# Mutating a nanobody against a Nocardia stercoris serine/threonine protein kinase

The target was a serine/threonine protein kinase from Nocardia stercoris, possibly a single domain of it.

Target sequence: MAAAGPAEASTAWGAASVCGSGYWPLDQHSLGISTVYLAYNGSTDCVVNWLDTAHEGQRTFLGADVETAALRQDDYDFYYHYAGPVRLNAPGQCIYWGGMVGTDANHLSGNWQSGASHCN

Starting nanobody, numbered sequentially rather than by an antibody scheme: QVQLVESGGGLVQAGDSLRLSCAASGLTGSIIAMGWFRQAPGREREFVASISSSGRTIYGTDSVKGRFAISRDNAKNTMYLQMNSLKPEDTAVYYCAAFIRDSGGKYRDYWGQGTQVTVSS

All structures and binding effects described here were computed, not measured.

## 1. F99L

F99L replaced Phe99 in the binder's CDR3, which had no assignable contacts because the starting design could not be placed reliably on the target. The variant showed reduced predicted binding. Its placement was also uncertain, so no contact explained the decline, and the starting design was kept.

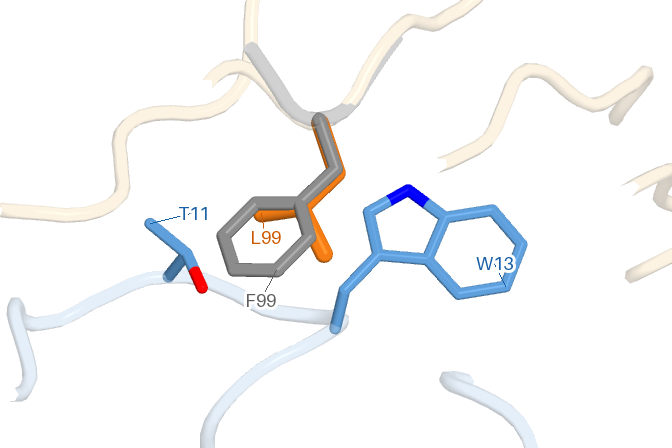
F99L near target Thr11 and Trp13, with the old binder laid onto the new pose, the old side chain in gray, the new one in orange and target residues in blue. Each close-up shows one of several predicted models, with close polar atoms joined by dashes; only those that persist from model to model count as bonds in the text.

## 2. S54F/I58F

S54F/I58F changed CDR2 residues Ser54 and Ile58, neither of which had known contacts. This form was predicted to perform far better than the starting design and was carried forward. Phe54 lay against target Leu26, Asp27 and His118, and Phe58 against Ala12 and the strand from Pro25 to Gln28. The rings probably anchored CDR2 by burying surface along that strand, though their contributions could not be separated.

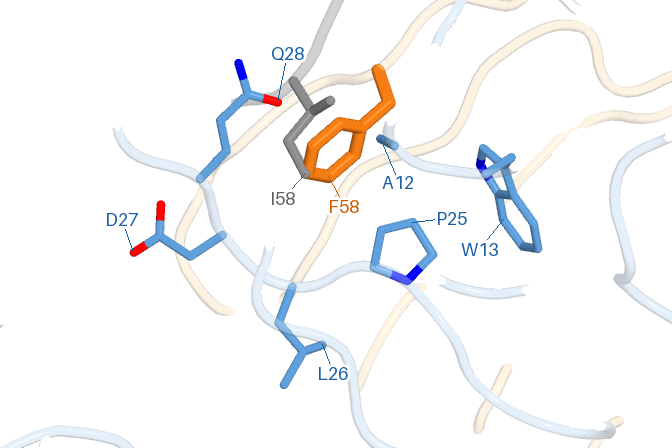
I58F with target Ala12, Trp13 and Pro25 through Gln28.

## 3. I32L/D109Y

I32L/D109Y altered Ile32 in CDR1, which grazed target Leu26, and Asp109 in CDR3, which hydrogen-bonded to target Trp24. Bearing these mutations, the binder was predicted to bind less strongly, and both were dropped. Leu32 met target Leu26 and Tyr40, and framework Phe37 reached Trp24. Tyr109 rested against target Gly22 and Trp24 and bonded to the Gly22 backbone. Losing the hydrogen bond to Trp24 may have outweighed these gains, but either mutation could have been responsible.

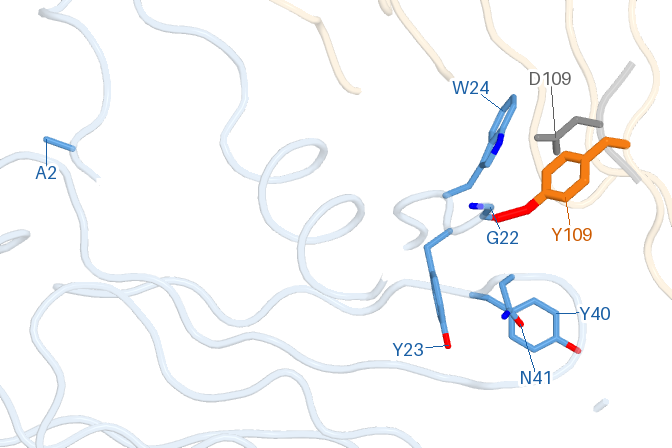
D109Y with target Gly22, Tyr23, Trp24, Tyr40 and Asn41.

## 4. S52L/F58L

S52L/F58L changed Ser52 in CDR2, which touched target Leu26 and hydrogen-bonded to its backbone, and Phe58, which covered Ala12 and Pro25 through Gln28. Predicted association was strongly disfavored relative to the best design so far, and the pair was discarded. The binder could no longer be placed reliably. Leucine lacks both serine's hydroxyl and phenylalanine's broad face, so either loss might have loosened CDR2.

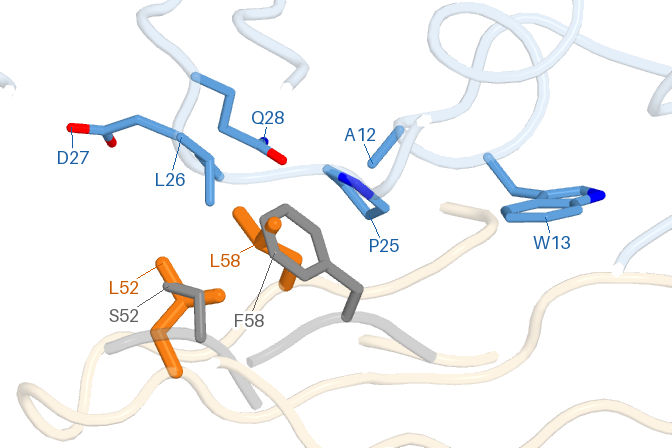
S52L/F58L with target Ala12, Trp13 and Pro25 through Gln28.

## 5. R56T

R56T replaced Arg56 in CDR2, which formed a salt bridge with target Asp27 and a hydrogen bond to the Gln28 backbone. The predicted outcome was an improvement, and the mutation was kept. Thr56 sat against Asp27 and hydrogen-bonded to it. A short side chain may have served this carboxylate at less cost than a flexible arginine, which loses much of its freedom on binding.

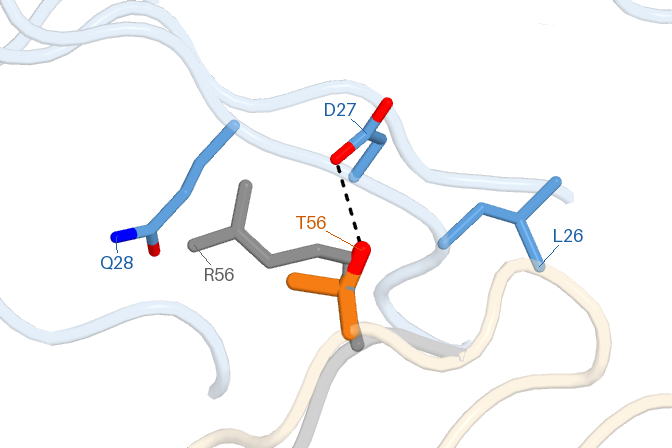
R56T with target Leu26, Asp27 and Gln28.

## 6. D109T

D109T replaced Asp109, the hydrogen-bond partner of target Trp24. The variant showed improved predicted binding and became the best design so far. Thr109 preserved the bond and added close contact with the tryptophan. A neutral side chain with a methyl group probably suited the indole ring better than a carboxylate, which is costly to remove from water.

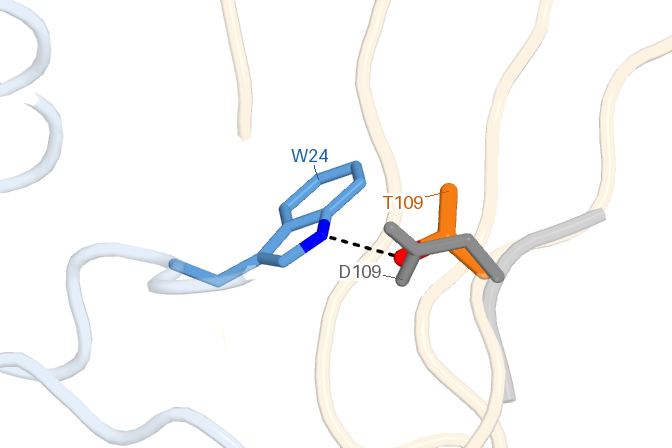
D109T with target Trp24.

## 7. T57K

T57K changed Thr57 in CDR2, which had no consistent contact with the target. This form was predicted to perform about on a par with the best design so far and was not adopted. Lys57 found no lasting partner either, suggesting that the position lay outside the interface.

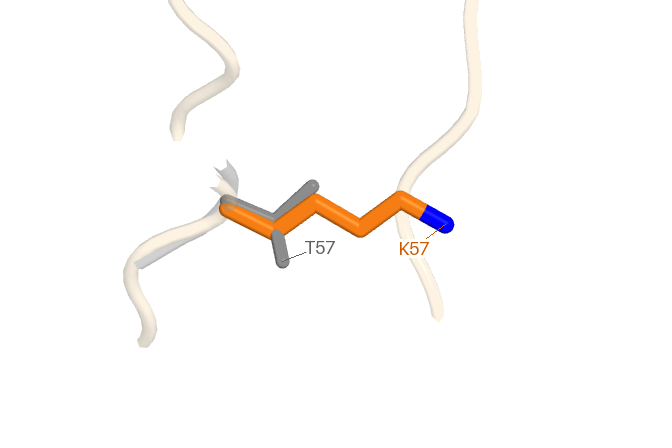
T57K, with no target residue close enough to be drawn.

## 8. T57K/F99L

T57K/F99L combined a change at the noncontacting Thr57 with one at Phe99, which lay against target Trp24, Tyr40 and Asn41. With both mutations, the binder was predicted to bind less strongly, so neither was kept. Lys57 stayed clear of the target, and Leu99 retained the same neighbors. Binder Ser50 gained a hydrogen bond to target Trp13, but binder Tyr107 lost contact with Tyr40. Since T57K alone had made little difference, F99L was the likelier cause.

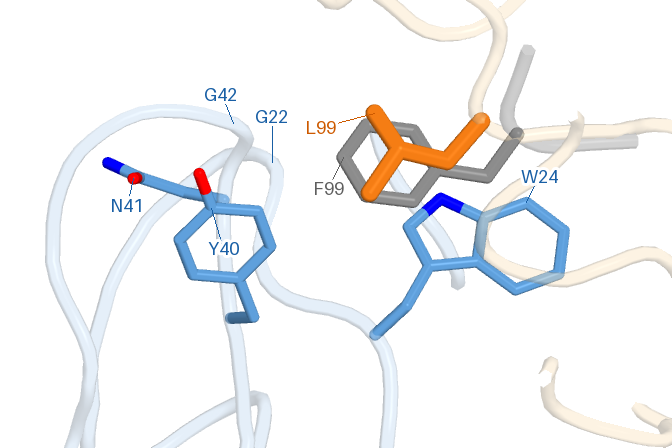
F99L with target Trp24, Tyr40, Asn41 and Gly42.

## 9. F99L

F99L alone removed the ring that touched target Trp24, Tyr40 and Asn41. Predicted association was disfavored relative to the best design so far, and Phe99 stayed. Leu99 reached the same residues, and binder Ile32 gained contact with Tyr40, so no lost partner explained the result. In these surroundings, leucine may have filled the space between the target's aromatic rings less well.

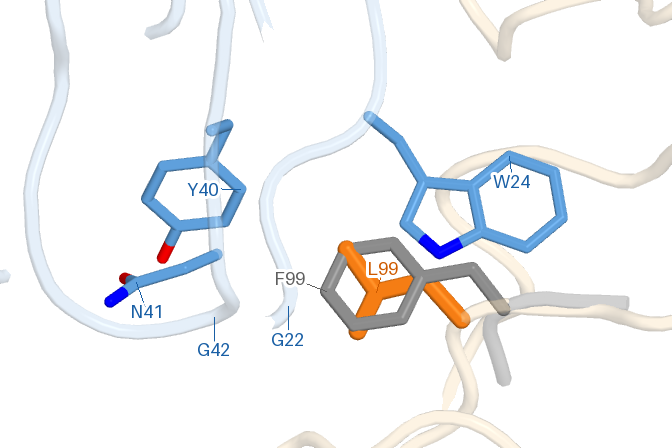
F99L with target Gly22, Trp24, Tyr40, Asn41 and Gly42.

## 10. S52W

S52W put tryptophan in place of Ser52, which hydrogen-bonded to the backbone of target Leu26. The predicted outcome was a large decline, and the mutation was rejected. Trp52 touched target Trp24, Pro25 and Leu26, but the backbone bond disappeared and the binder shifted, pulling Phe54 away from Leu26, Asp27 and His118. The indole was probably too bulky for a position so near the strand.

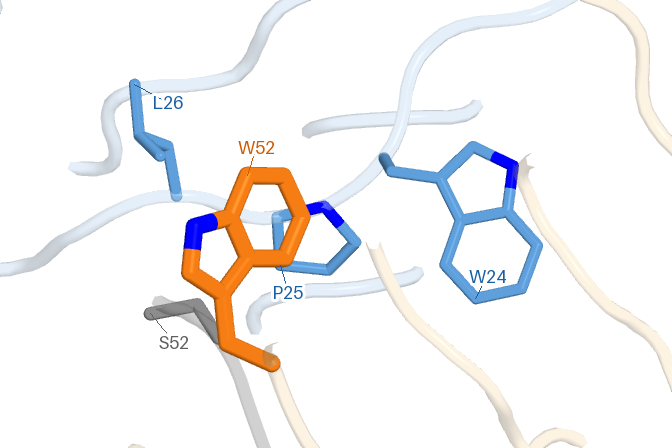
S52W with target Trp24, Pro25 and Leu26.

## 11. I32E/F99L/Y107G

I32E/F99L/Y107G changed Ile32, which skimmed target Leu26; Phe99, which met Trp24, Tyr40 and Asn41; and Tyr107 in CDR3, which lay against Tyr40 and Gly42. The variant showed improved predicted binding, and all three mutations were carried forward.

Glu32 contacted target Tyr40 and His118, hydrogen-bonding to the histidine. Leu99 added target Gly42 to its neighbors, and Gly107 formed a backbone-to-backbone hydrogen bond with that glycine. Binder Ser50 bonded to Trp13 and touched Trp24, while Phe54 reached Ser117. Smaller side chains may have let CDR3 settle closer to the Gly42 loop. No single mutation could be credited, and F99L had been unfavorable alone.

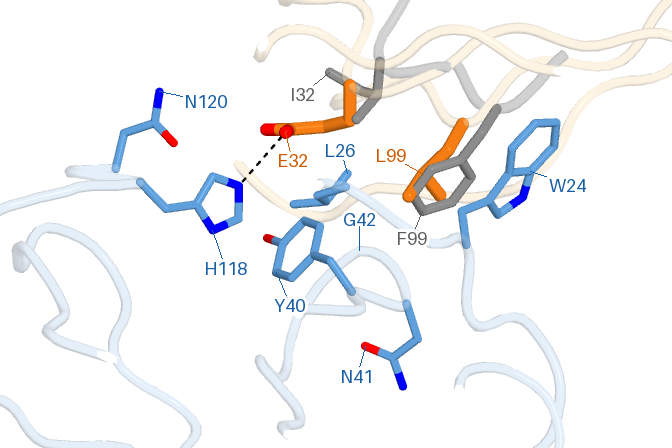
I32E and F99L with target Trp24, Tyr40, Asn41, Gly42 and His118.

## 12. S52L

S52L removed the Ser52 hydroxyl beside the backbone of target Leu26. This form was predicted to perform far worse than the best design so far and was set aside. Leu52 still touched Leu26 but made no hydrogen bond, and the binder moved, separating Glu32 from target Tyr40 and His118. As with tryptophan, extra bulk and the missing bond probably disturbed the fit of the whole interface.

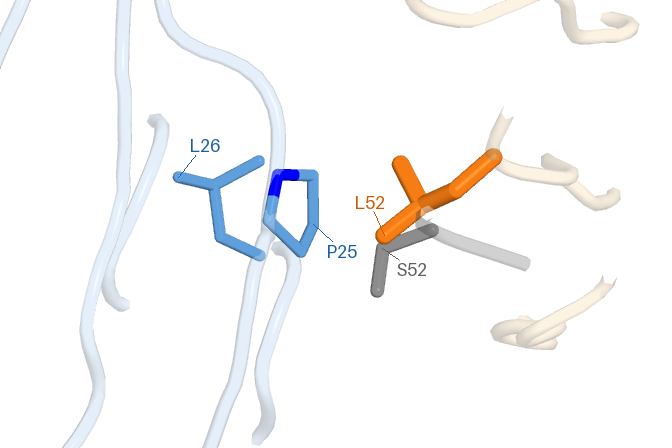
S52L with target Pro25 and Leu26.

## 13. A33G/F58V

A33G/F58V trimmed Ala33 in CDR1, which rested against target Trp24, and Phe58, which covered Ala12, Pro25, Leu26 and Asp27. Bearing these mutations, the binder was predicted to bind much less strongly, and both were discarded. Gly33 hardly reached Trp24, and Val58 lost Ala12. The binder shifted: Phe47 and Ser50 gained contacts with target Pro25, but the Glu32 bond to His118 and the Ser50 bond to Trp13 broke. Reduced nonpolar contact at either position could have caused the slip.

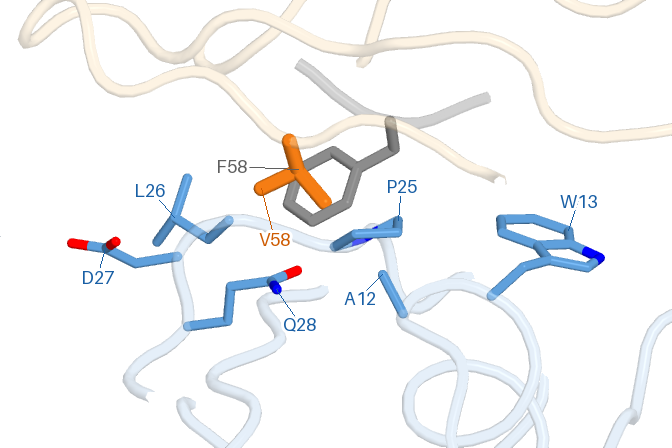
F58V with target Ala12, Trp13 and Pro25 through Gln28.

## 14. F58L

F58L alone replaced the ring spanning target Ala12, Pro25, Leu26 and Asp27. Predicted association was roughly on par with the best design so far, and Phe58 was retained. Leu58 touched only Ala12 and Pro25. Binder Ser50 lost Trp13 and Trp24, and Glu32 fitted less closely against His118, while Thr56 gained a hydrogen bond to the Leu26 backbone. That bond and the surviving nonpolar contacts may have been enough to compensate. This also pointed to S52L as the main liability in variant 4.

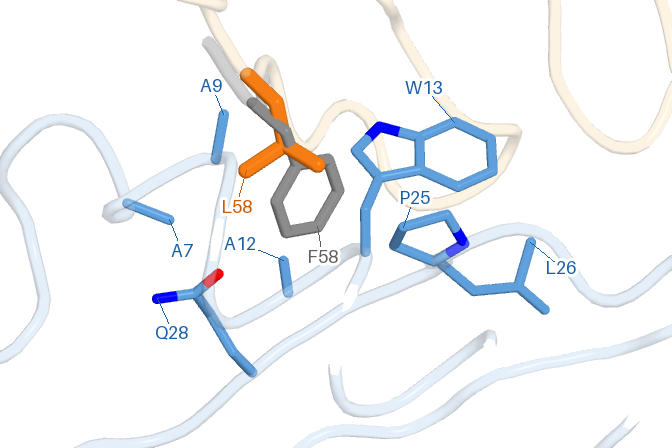
F58L with target Ala12, Trp13, Pro25, Leu26 and Gln28.

## 15. E32K/S52M/F58L

E32K/S52M/F58L changed Glu32, bonded to target His118; Ser52, bonded to the Leu26 backbone; and Phe58, lying along Ala12 and Pro25 through Asp27. The predicted outcome was a large decline, and none was kept. Lys32 touched only target Tyr40, Met52 met Leu26 without bonding, and Leu58 lay along Pro25 through Gln28. In the shifted complex, binder Arg101 bonded to the Gly42 backbone, but Ser50 lost Trp13 and Phe54 lost Asp27 and Leu38. The result resembled other enlargements of Ser52, although the charge reversal at position 32 may have contributed.

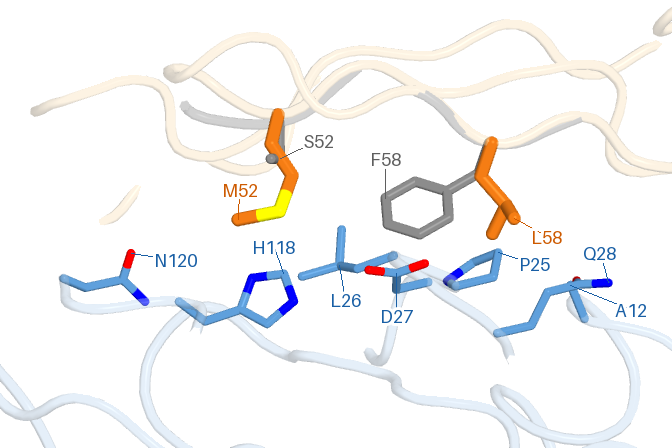
S52M and F58L with target Ala12, Pro25 through Gln28 and His118, with the old binder laid onto the new pose.

## 16. F54R/F58N

F54R/F58N replaced Phe54, which contacted target Leu26, Asp27, Leu38, Ser117 and His118, and Phe58, which covered Ala12 and Pro25 through Asp27. The variant showed reduced predicted binding and was not adopted. Arg54 kept only Asp27, forming a salt bridge, and Asn58 touched only Trp13. Smaller gains and losses occurred at binder Glu32, Ser50 and Thr56. The polar replacements probably could not make up for the surface the two rings had buried.

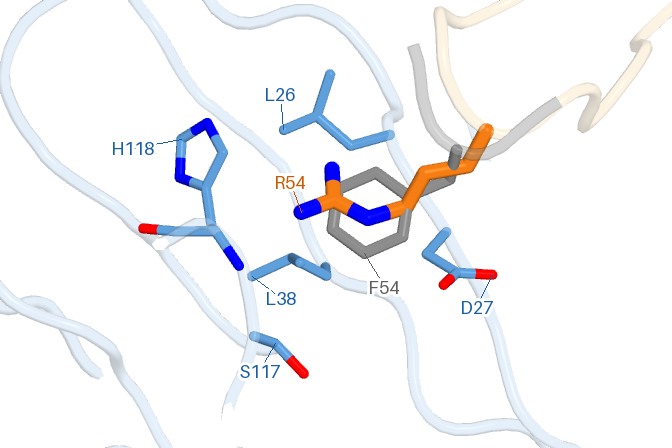
F54R with target Leu26, Asp27, Leu38, Ser117 and His118.

## The final design and what the target favored

The best design overall was variant 11, carrying I32E/S54F/R56T/I58F/F99L/Y107G/D109T. It was predicted to bind far better than the starting nanobody, with a confidently modelled interface.

Final sequence: QVQLVESGGGLVQAGDSLRLSCAASGLTGSIEAMGWFRQAPGREREFVASISSFGTTFYGTDSVKGRFAISRDNAKNTMYLQMNSLKPEDTAVYYCAALIRDSGGKGRTYWGQGTQVTVSS

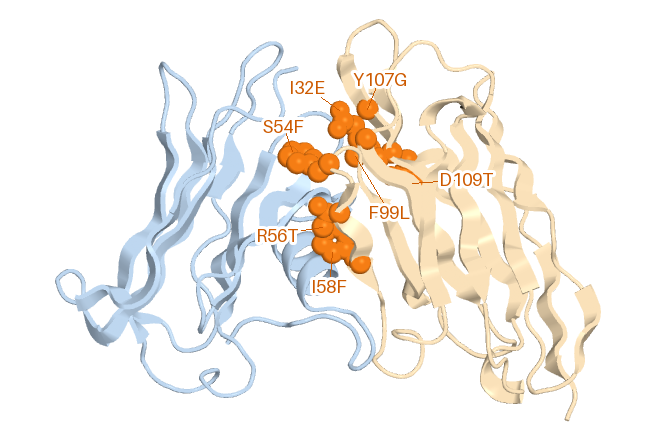
The final complex, with the target in pale blue, the binder in pale orange and side chains that differ from the start as orange spheres.

The predictions favored a CDR2 fitted closely to the target strand from Trp24 to Gln28. Binder position 52 was best left as a small serine bonded to the Leu26 backbone. The preferred neighbors were phenylalanine at 54, a short hydrogen-bonding threonine at 56 facing target Asp27, and a sizeable hydrophobic residue at 58, either phenylalanine or leucine. Position 57 appeared to matter little.

Target Trp24 was surrounded by binder Ala33, Phe37, Ser50, Ala97, Leu99 and Thr109, with neutral threonine favored over aspartate at 109. Binder Phe37, Phe47 and Ser50 engaged target Trp13. Around target Tyr40, Gly42 and His118, the models favored Glu32, Leu99 and Gly107 as a set, with binder Arg101 also bonding to Tyr40.

Above all, the predictions argued against bulk at binder position 52. They also disfavored F99L without its companion mutations, trimming positions 33 and 58 together, pairing Leu32 with Tyr109, and exchanging both CDR2 phenylalanines for polar residues, even when that gained a salt bridge.